# A minibinder against a Lactobacillus crispatus mucin-binding protein

Target sequence: MNRSVTYERTVNFVDETGKQMADPEKQNLTFNQTGDKDLATDTIKWAPVDSQSFEEVAAKNVAGYTSDKQAISAETVMPSDGDFSENHTENLKIT

Starting binder sequence: NEEEGGEEPEKPGETEEERKARKERRIRWLTNRIIRLEAKMIAVIKDLMAWLAKVKDPEARERLIKLAADEFGSAFRRYMRAAARLIEVEAEP

Folding the sequences together gives this model.
């Protein structure tokens, strides 16, 4: 049996009025698992999945002026069993 | 970094002592994640309030509200998933 899940992280680059200063950065991680059905218990034993990481996202230059030190940190993701029931999203901003 | 943060899969041939230690690390990681998500949600609200105190243009205020709602909503869903996961891990033998 097979299952998959996707994690998406969207980073918006906005000014003081919430207006987009650059196209959003979208980062995606996809996890796939294979599993064997245990007919005695009617459960599935899923093979281990390796962790994956979102890379750090730095602030972008704006109108010839370098922004600030603000960044979105790298994040390591490892899905649990229940995390495969739906895809996951995260919305963040850098000002 | 690699092995200490987050979920740790069951190892083949794992001793009871190793299993218990792994459970405790997973509980600690989930607890810390929950605390960070709570702080994130509070920060989103505080940031929005500070911006709305300064920004009066109705269109700009709507953009700021939408951005905050999107940030908060995704943080809240992650918080609820982490809380549910913590309960599951605590219930493991």
């Amino acid at each position: 049996m097979n299952r998959s899940v996707t994690y998406e992280r969207t980073v918006n680059f906005v000014d003081e009025t919430g207006k987009q200063m650059a196209d959003p950065e979208k980062q995606n991680l996809t996890f796939n698992q294979t599993g064997d059905k245990d007919l005695a218990t009617d459960t599935i034993k899923w093979a281990p999945v390796d962790s994956q990481s979102f890379e750090e996202v730095a602030a972008k230059n704006v109108a010839g002026y370098t922004s600030d030190k603000q960044a979105i940190s790298a994040e390591t993701v490892m899905p649990s069993d229940g995390d495969f029931s739906e895809n996951h999203t995260e919305n963040l901003k850098i000002t | 970094n690699e092995e200490e943060g987050g979920e740790e899969p069951e190892k083949p041939g794992e001793t009871e002592e190793e299993r218990k230690a792994r459970k405790e690390r997973r509980i600690r990681w989930l607890t810390n994640r929950i605390i960070r998500l709570e702080a994130k949600m509070i920060a989103v609200i505080k940031d929005l309030m500070a911006w709305l105190a300064k920004v009066k243009d109705p269109e700009a205020r709507e953009r700021l509200i939408k951005l905050a709602a999107d940030e908060f909503g995704s943080a809240f869903r992650r918080y609820m998933r982490a809380a549910a996961r913590l309960i599951e891990v605590e219930a493991e033998p």

The target was a mucin-binding protein from Lactobacillus crispatus, possibly a single domain of it. The 93-residue binder began with its second helix lying across the target's strands, from the loop at target T17–K19, past target E90–K93, to target S80. Its first helix reached target E75, K93 and T95, and its N-terminal loop lay near target M78. All structures and effects described here were computed from predicted interfaces, and none was measured. Substitutions always refer to the binder.

## The N-terminal loop and the target's acidic patch

Step 1, G5H+D70N, was predicted to strengthen binding. Glycine had made no lasting contact, whereas H5 rested against target T76 and M78. N70 kept the aspartate's contact with target N91 while shedding a negative charge. Either the added ring or the neutral amide could have helped, and both were carried forward.

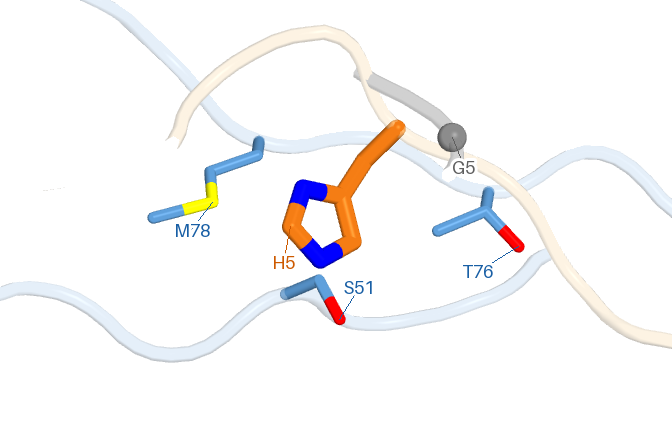
G5H beside target S51, T76 and M78, with the old side chain gray, the new one orange and target residues blue. These views use one predicted model apiece and draw its polar contacts as dashes; the description keeps to bonds found in a majority of the models.

In step 2, E3P+E7A+K40R+R85E greatly weakened predicted binding and was dropped. R40 gained a salt bridge to target E90, but A7 only grazed target M78, and binder H5 lost its contacts. E85 hydrogen-bonded to target S80 yet brought a negative charge near target D83. That repulsion and the loosened loop may have outweighed the new bridge.

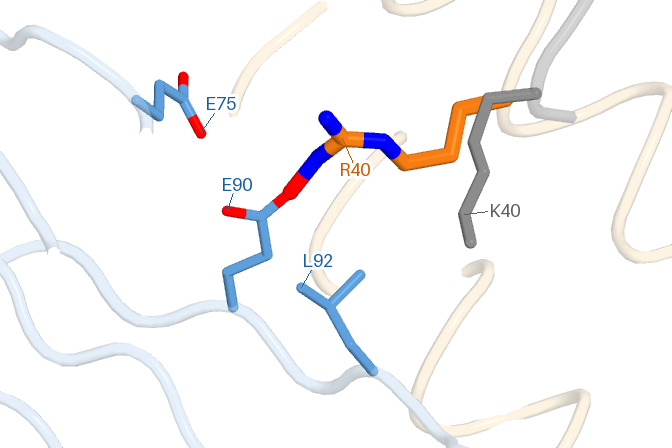
K40R with target E75, E90 and L92.

Step 3 introduced N70E+R78E, and predicted binding fell sharply. E70 still touched target N91. R78 had formed salt bridges with target E75 and E90, which E78 exchanged for a hydrogen bond to target H88. Reversing a charge beside these acids was the likeliest cost, and the step 1 design was retained.

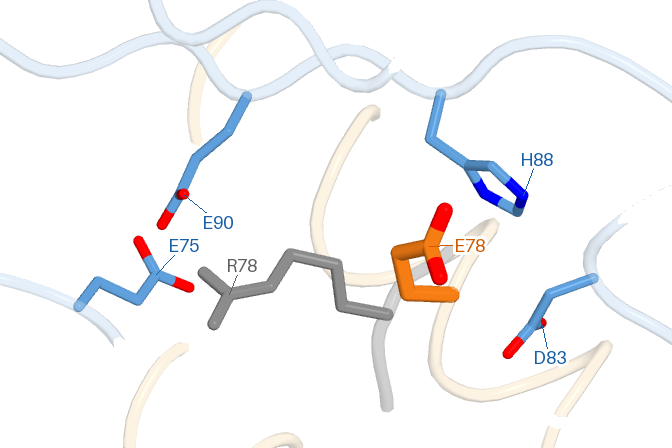
R78E among target E75, D83, H88 and E90.

## Helix 1 and the neighbouring face of helix 2

W51F+V55T, in step 4, was predicted to strengthen binding. Tryptophan had lain against target K93 and T95; the smaller phenylalanine lay against target E16 and T95. Binder D47 gained a salt bridge to target K93, perhaps because the lysine had more room. T55, like valine, only brushed target E16. The pair joined the best design so far.

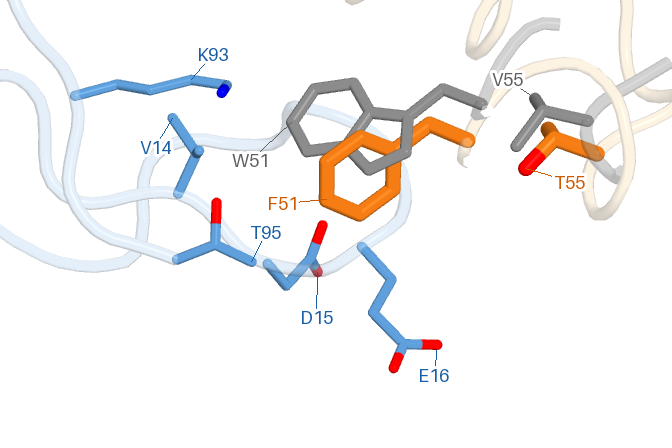
W51F+V55T near target E16, K93 and T95.

Step 5, E3N+R63H+N70Q+E71R, was predicted to weaken binding severely, and no reliable complex emerged. R63 had hydrogen-bonded to target T17, a reach that histidine might not match. E71 had paired with target K93, where arginine would set one positive charge against another. Neither explanation was tested alone, and the set was discarded.

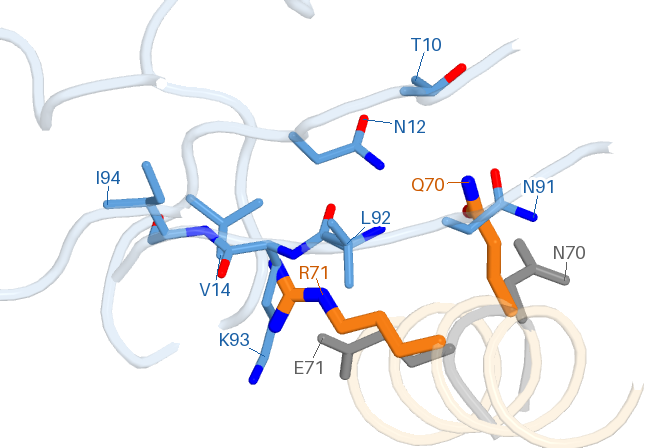
E71R+N70Q, overlaid on the earlier design's pose, near target N91, L92 and K93.

With I35E+V44I+K46L+A83I in step 6, predicted binding strengthened. None of these positions held a steady target contact before or after, although binder K40 gained a salt bridge to target E90. An indirect effect on how the helices sat together was possible, but the contacts did not establish a cause. All four substitutions were kept.

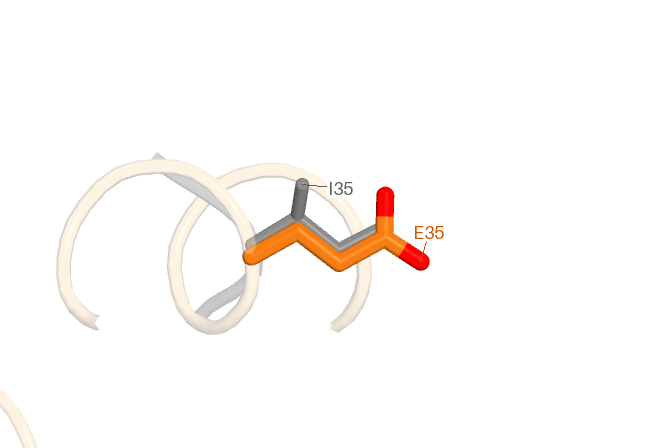
I35E, with no target residue close enough to be drawn.

## Helix 2 along the target's strands

Step 7 tried L67H+R85M, which greatly weakened predicted binding and left the binder's placement uncertain. L67 had nestled against target N12, V14 and G18, a patch that probably suited leucine better than a polar ring. R85 had touched target S80, and methionine removed its charge. Neither substitution was kept.

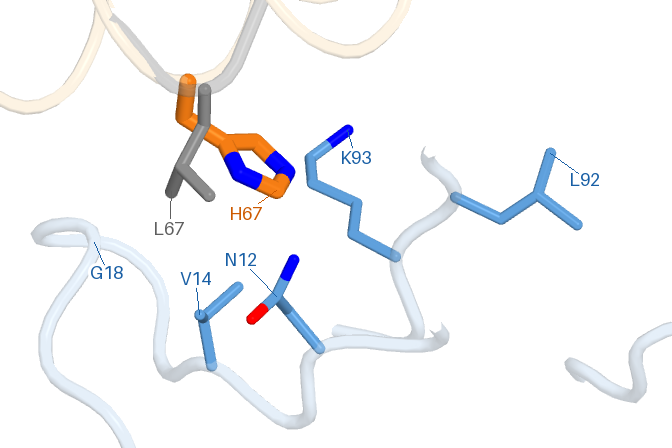
L67H, overlaid on the earlier design's pose, by target N12, V14 and G18.

N1Q+E4T+R63L+L67T, in step 8, was predicted to bind far more weakly, without a dependable binding position, and was rejected. The terminal residues had had little or no target contact. Leucine at 63 could not supply arginine's hydrogen bonds to target T17, and threonine at 67 offered less nonpolar surface to target V14, so these seemed the likelier causes.

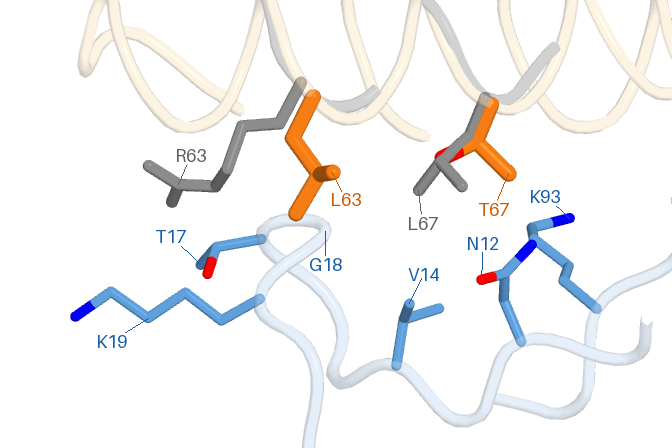
R63L+L67T, overlaid on the earlier design's pose, near target V14, T17, G18 and K19.

Step 9, F51W+N70A+S74N+R81N, brought a large predicted loss of binding and shifted the binder. W51 added contact with target K93, but A70 lost target N91, and N81 gave up arginine's hydrogen bond to target H88. N74 touched that histidine instead of bonding to the backbone of target N91 as serine had. Losing these polar anchors may have let the helix move, and the variant was set aside.

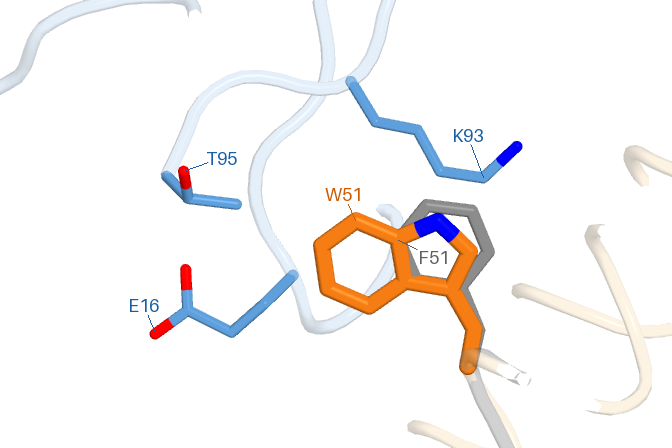
F51W with target E16, K93 and T95, the old binder overlaid on the new pose.

For step 10, D47V+R63Q+L64M+E71R, predicted binding was much weaker, and the complex could not be modelled reliably. The substitutions removed both acids that had paired with target K93, D47 and E71. They also altered R63 and L64, which had held the target loop at T17 and G18. Either disruption might have sufficed, and nothing was carried forward.

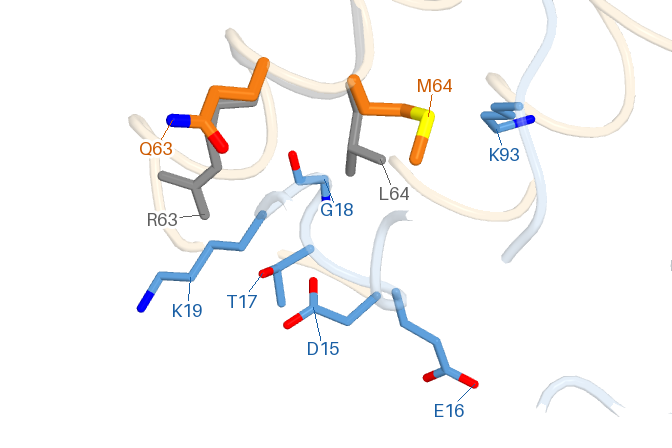
R63Q+L64M, overlaid on the earlier design's pose, beside target T17, G18 and K19.

Step 11, H5Y+E7L+D47E+E71D, was predicted to weaken binding heavily and gave no trustworthy arrangement. Both partners of target K93 stayed acidic but changed length, suggesting that reach might matter as well as charge. However, H5 and E7, which had touched target M78, changed too. The step 6 design remained the best so far.

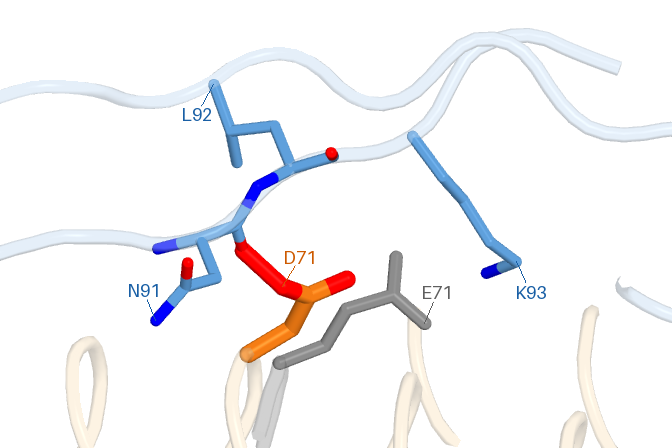
E71D beside target N91, L92 and K93.

## The loop and the flanks of both helices

In step 12, H5F+F51T was predicted to weaken binding substantially and was dropped. H5 had touched target T76, V77 and M78, while F5 reached only T76. T51 lost the phenylalanine's contacts with target E16 and T95, presumably being too short to span the gap.

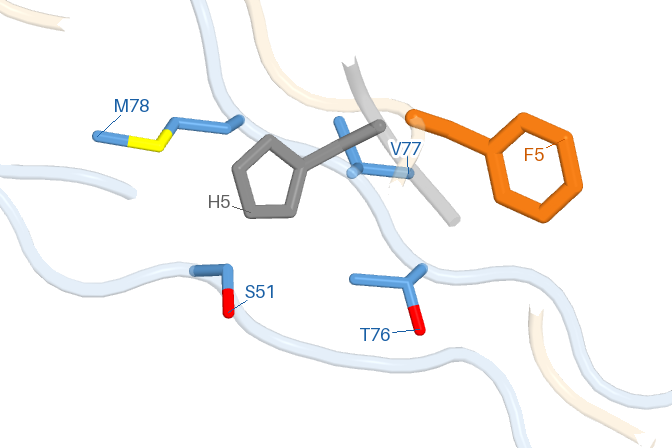
H5F with target S51, T76, V77 and M78.

Predicted binding dropped steeply with K40Y+L64D in step 13, and the binder found no convincing position. Tyrosine could not replace the lysine's salt bridge to target E90. Aspartate put a charge where leucine had covered target T17 and G18, probably an expensive place to bury one. Both were rejected.

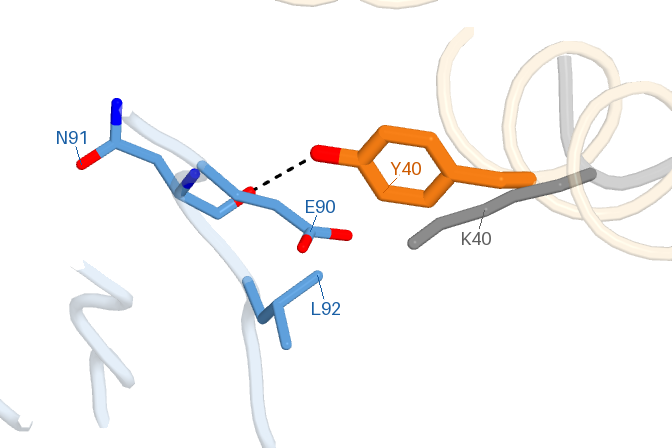
K40Y near target E90, N91 and L92.

Step 14 combined E71D+S74A, with far weaker predicted binding and an unresolved placement. The shorter acid may have struggled to reach target K93, while alanine lacked the hydroxyl with which serine could bond to the backbone of target N91. These chemically modest substitutions, neither tested alone, were discarded.

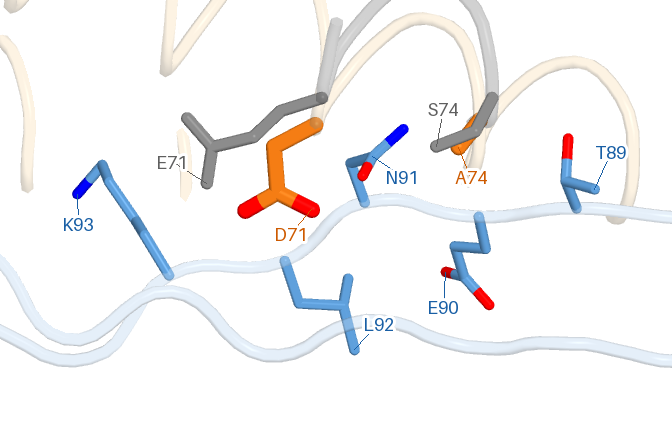
E71D+S74A along target T89–K93.

E71L+R81K, in step 15, was predicted to weaken binding considerably and was not kept. L71 lay against target N91, L92 and K93 but lost the salt bridge to the lysine. K81 traded arginine's hydrogen bond to target H88 for a salt bridge to target E86. The new contacts apparently did not compensate, and binder H5 also lost target T76 and V77.

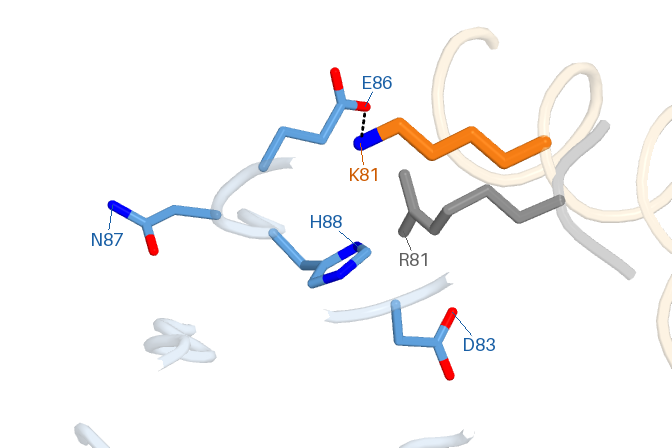
R81K near target D83, E86 and H88.

Step 16, H5G+F51W, greatly weakened predicted binding. Both positions reverted to their starting residues: G5 only skimmed target T76, and W51 kept target E16 but lost target T95. This supported retaining H5 and F51, without separating their contributions.

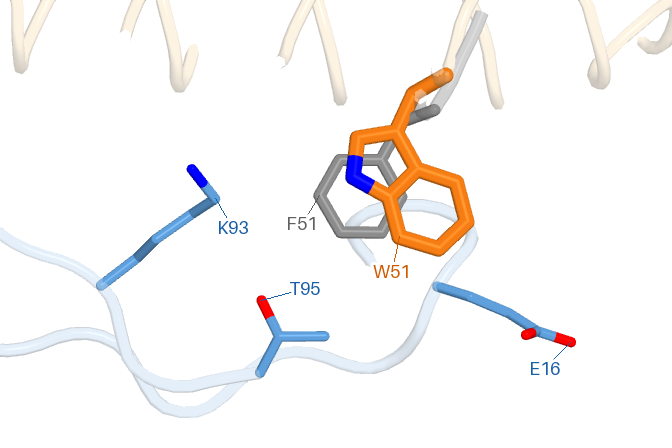
F51W with target E16, K93 and T95.

Step 17, K40F+R78K+R81F+R85Q, was predicted to bind much more weakly and was rejected. K78 preserved the salt bridges to target E75 and E90, and Q85 hydrogen-bonded to target S80. However, F40 touched target L92 instead of pairing with target E90, and F81 lost the hydrogen bond to target H88. Removing positive charge from this acidic surface plausibly contributed.

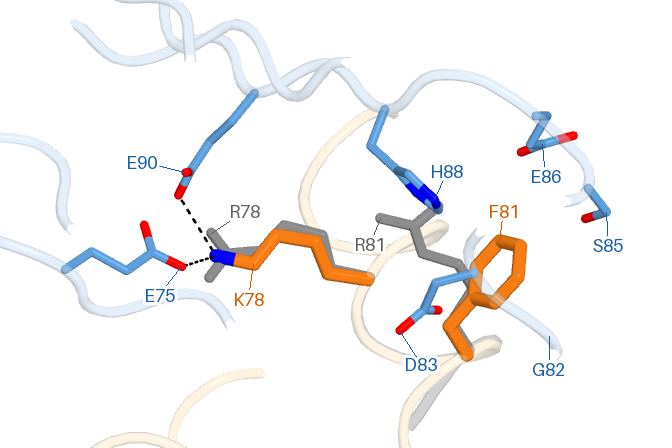
R81F+R78K among target E75, E86, H88 and E90.

## What this target wants from a binder

The best design overall came from step 6 and was predicted to bind far more strongly than the start. It carried G5H+I35E+V44I+K46L+W51F+V55T+D70N+A83I.

Final binder sequence: NEEEHGEEPEKPGETEEERKARKERRIRWLTNRIERLEAKMIAIILDLMAFLAKTKDPEARERLIKLAANEFGSAFRRYMRAIARLIEVEAEP

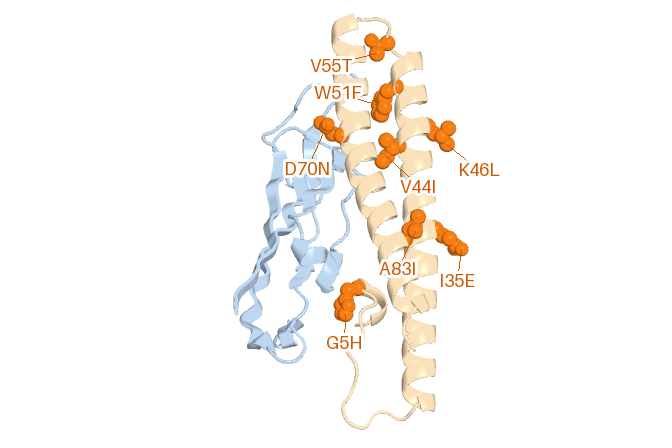
The whole final complex, with the target pale blue, the binder pale orange and side chains that differ from the start as orange spheres.

Because substitutions always came in groups, preferences at single positions remained inferences. The predictions favored an interface carried by helix 2. At one end, binder R63 hydrogen-bonded to target T17, and the nonpolar L64 and L67 covered the patch around target V14 and G18. In the middle, they favored the neutral N70 and the small hydroxyl of S74 by target N91, with binder E71 and D47 pairing with target K93.

Farther along, they favored positive side chains: binder K40 and R78 against the target acids E90 and, for R78, E75, with binder R77 and R81 hydrogen-bonding to target T89 and H88, and binder R85 beside target S80. At the edges, they favored histidine at binder position 5 against target T76–M78, and phenylalanine at binder position 51 against target E16 and T95.

The predictions argued against acids facing the target's acidic patch, polar replacements for binder L64 or L67, replacing binder R63, and shortening, neutralizing or reversing binder E71. New contacts elsewhere did not rescue predicted binding in variants that gave up these features.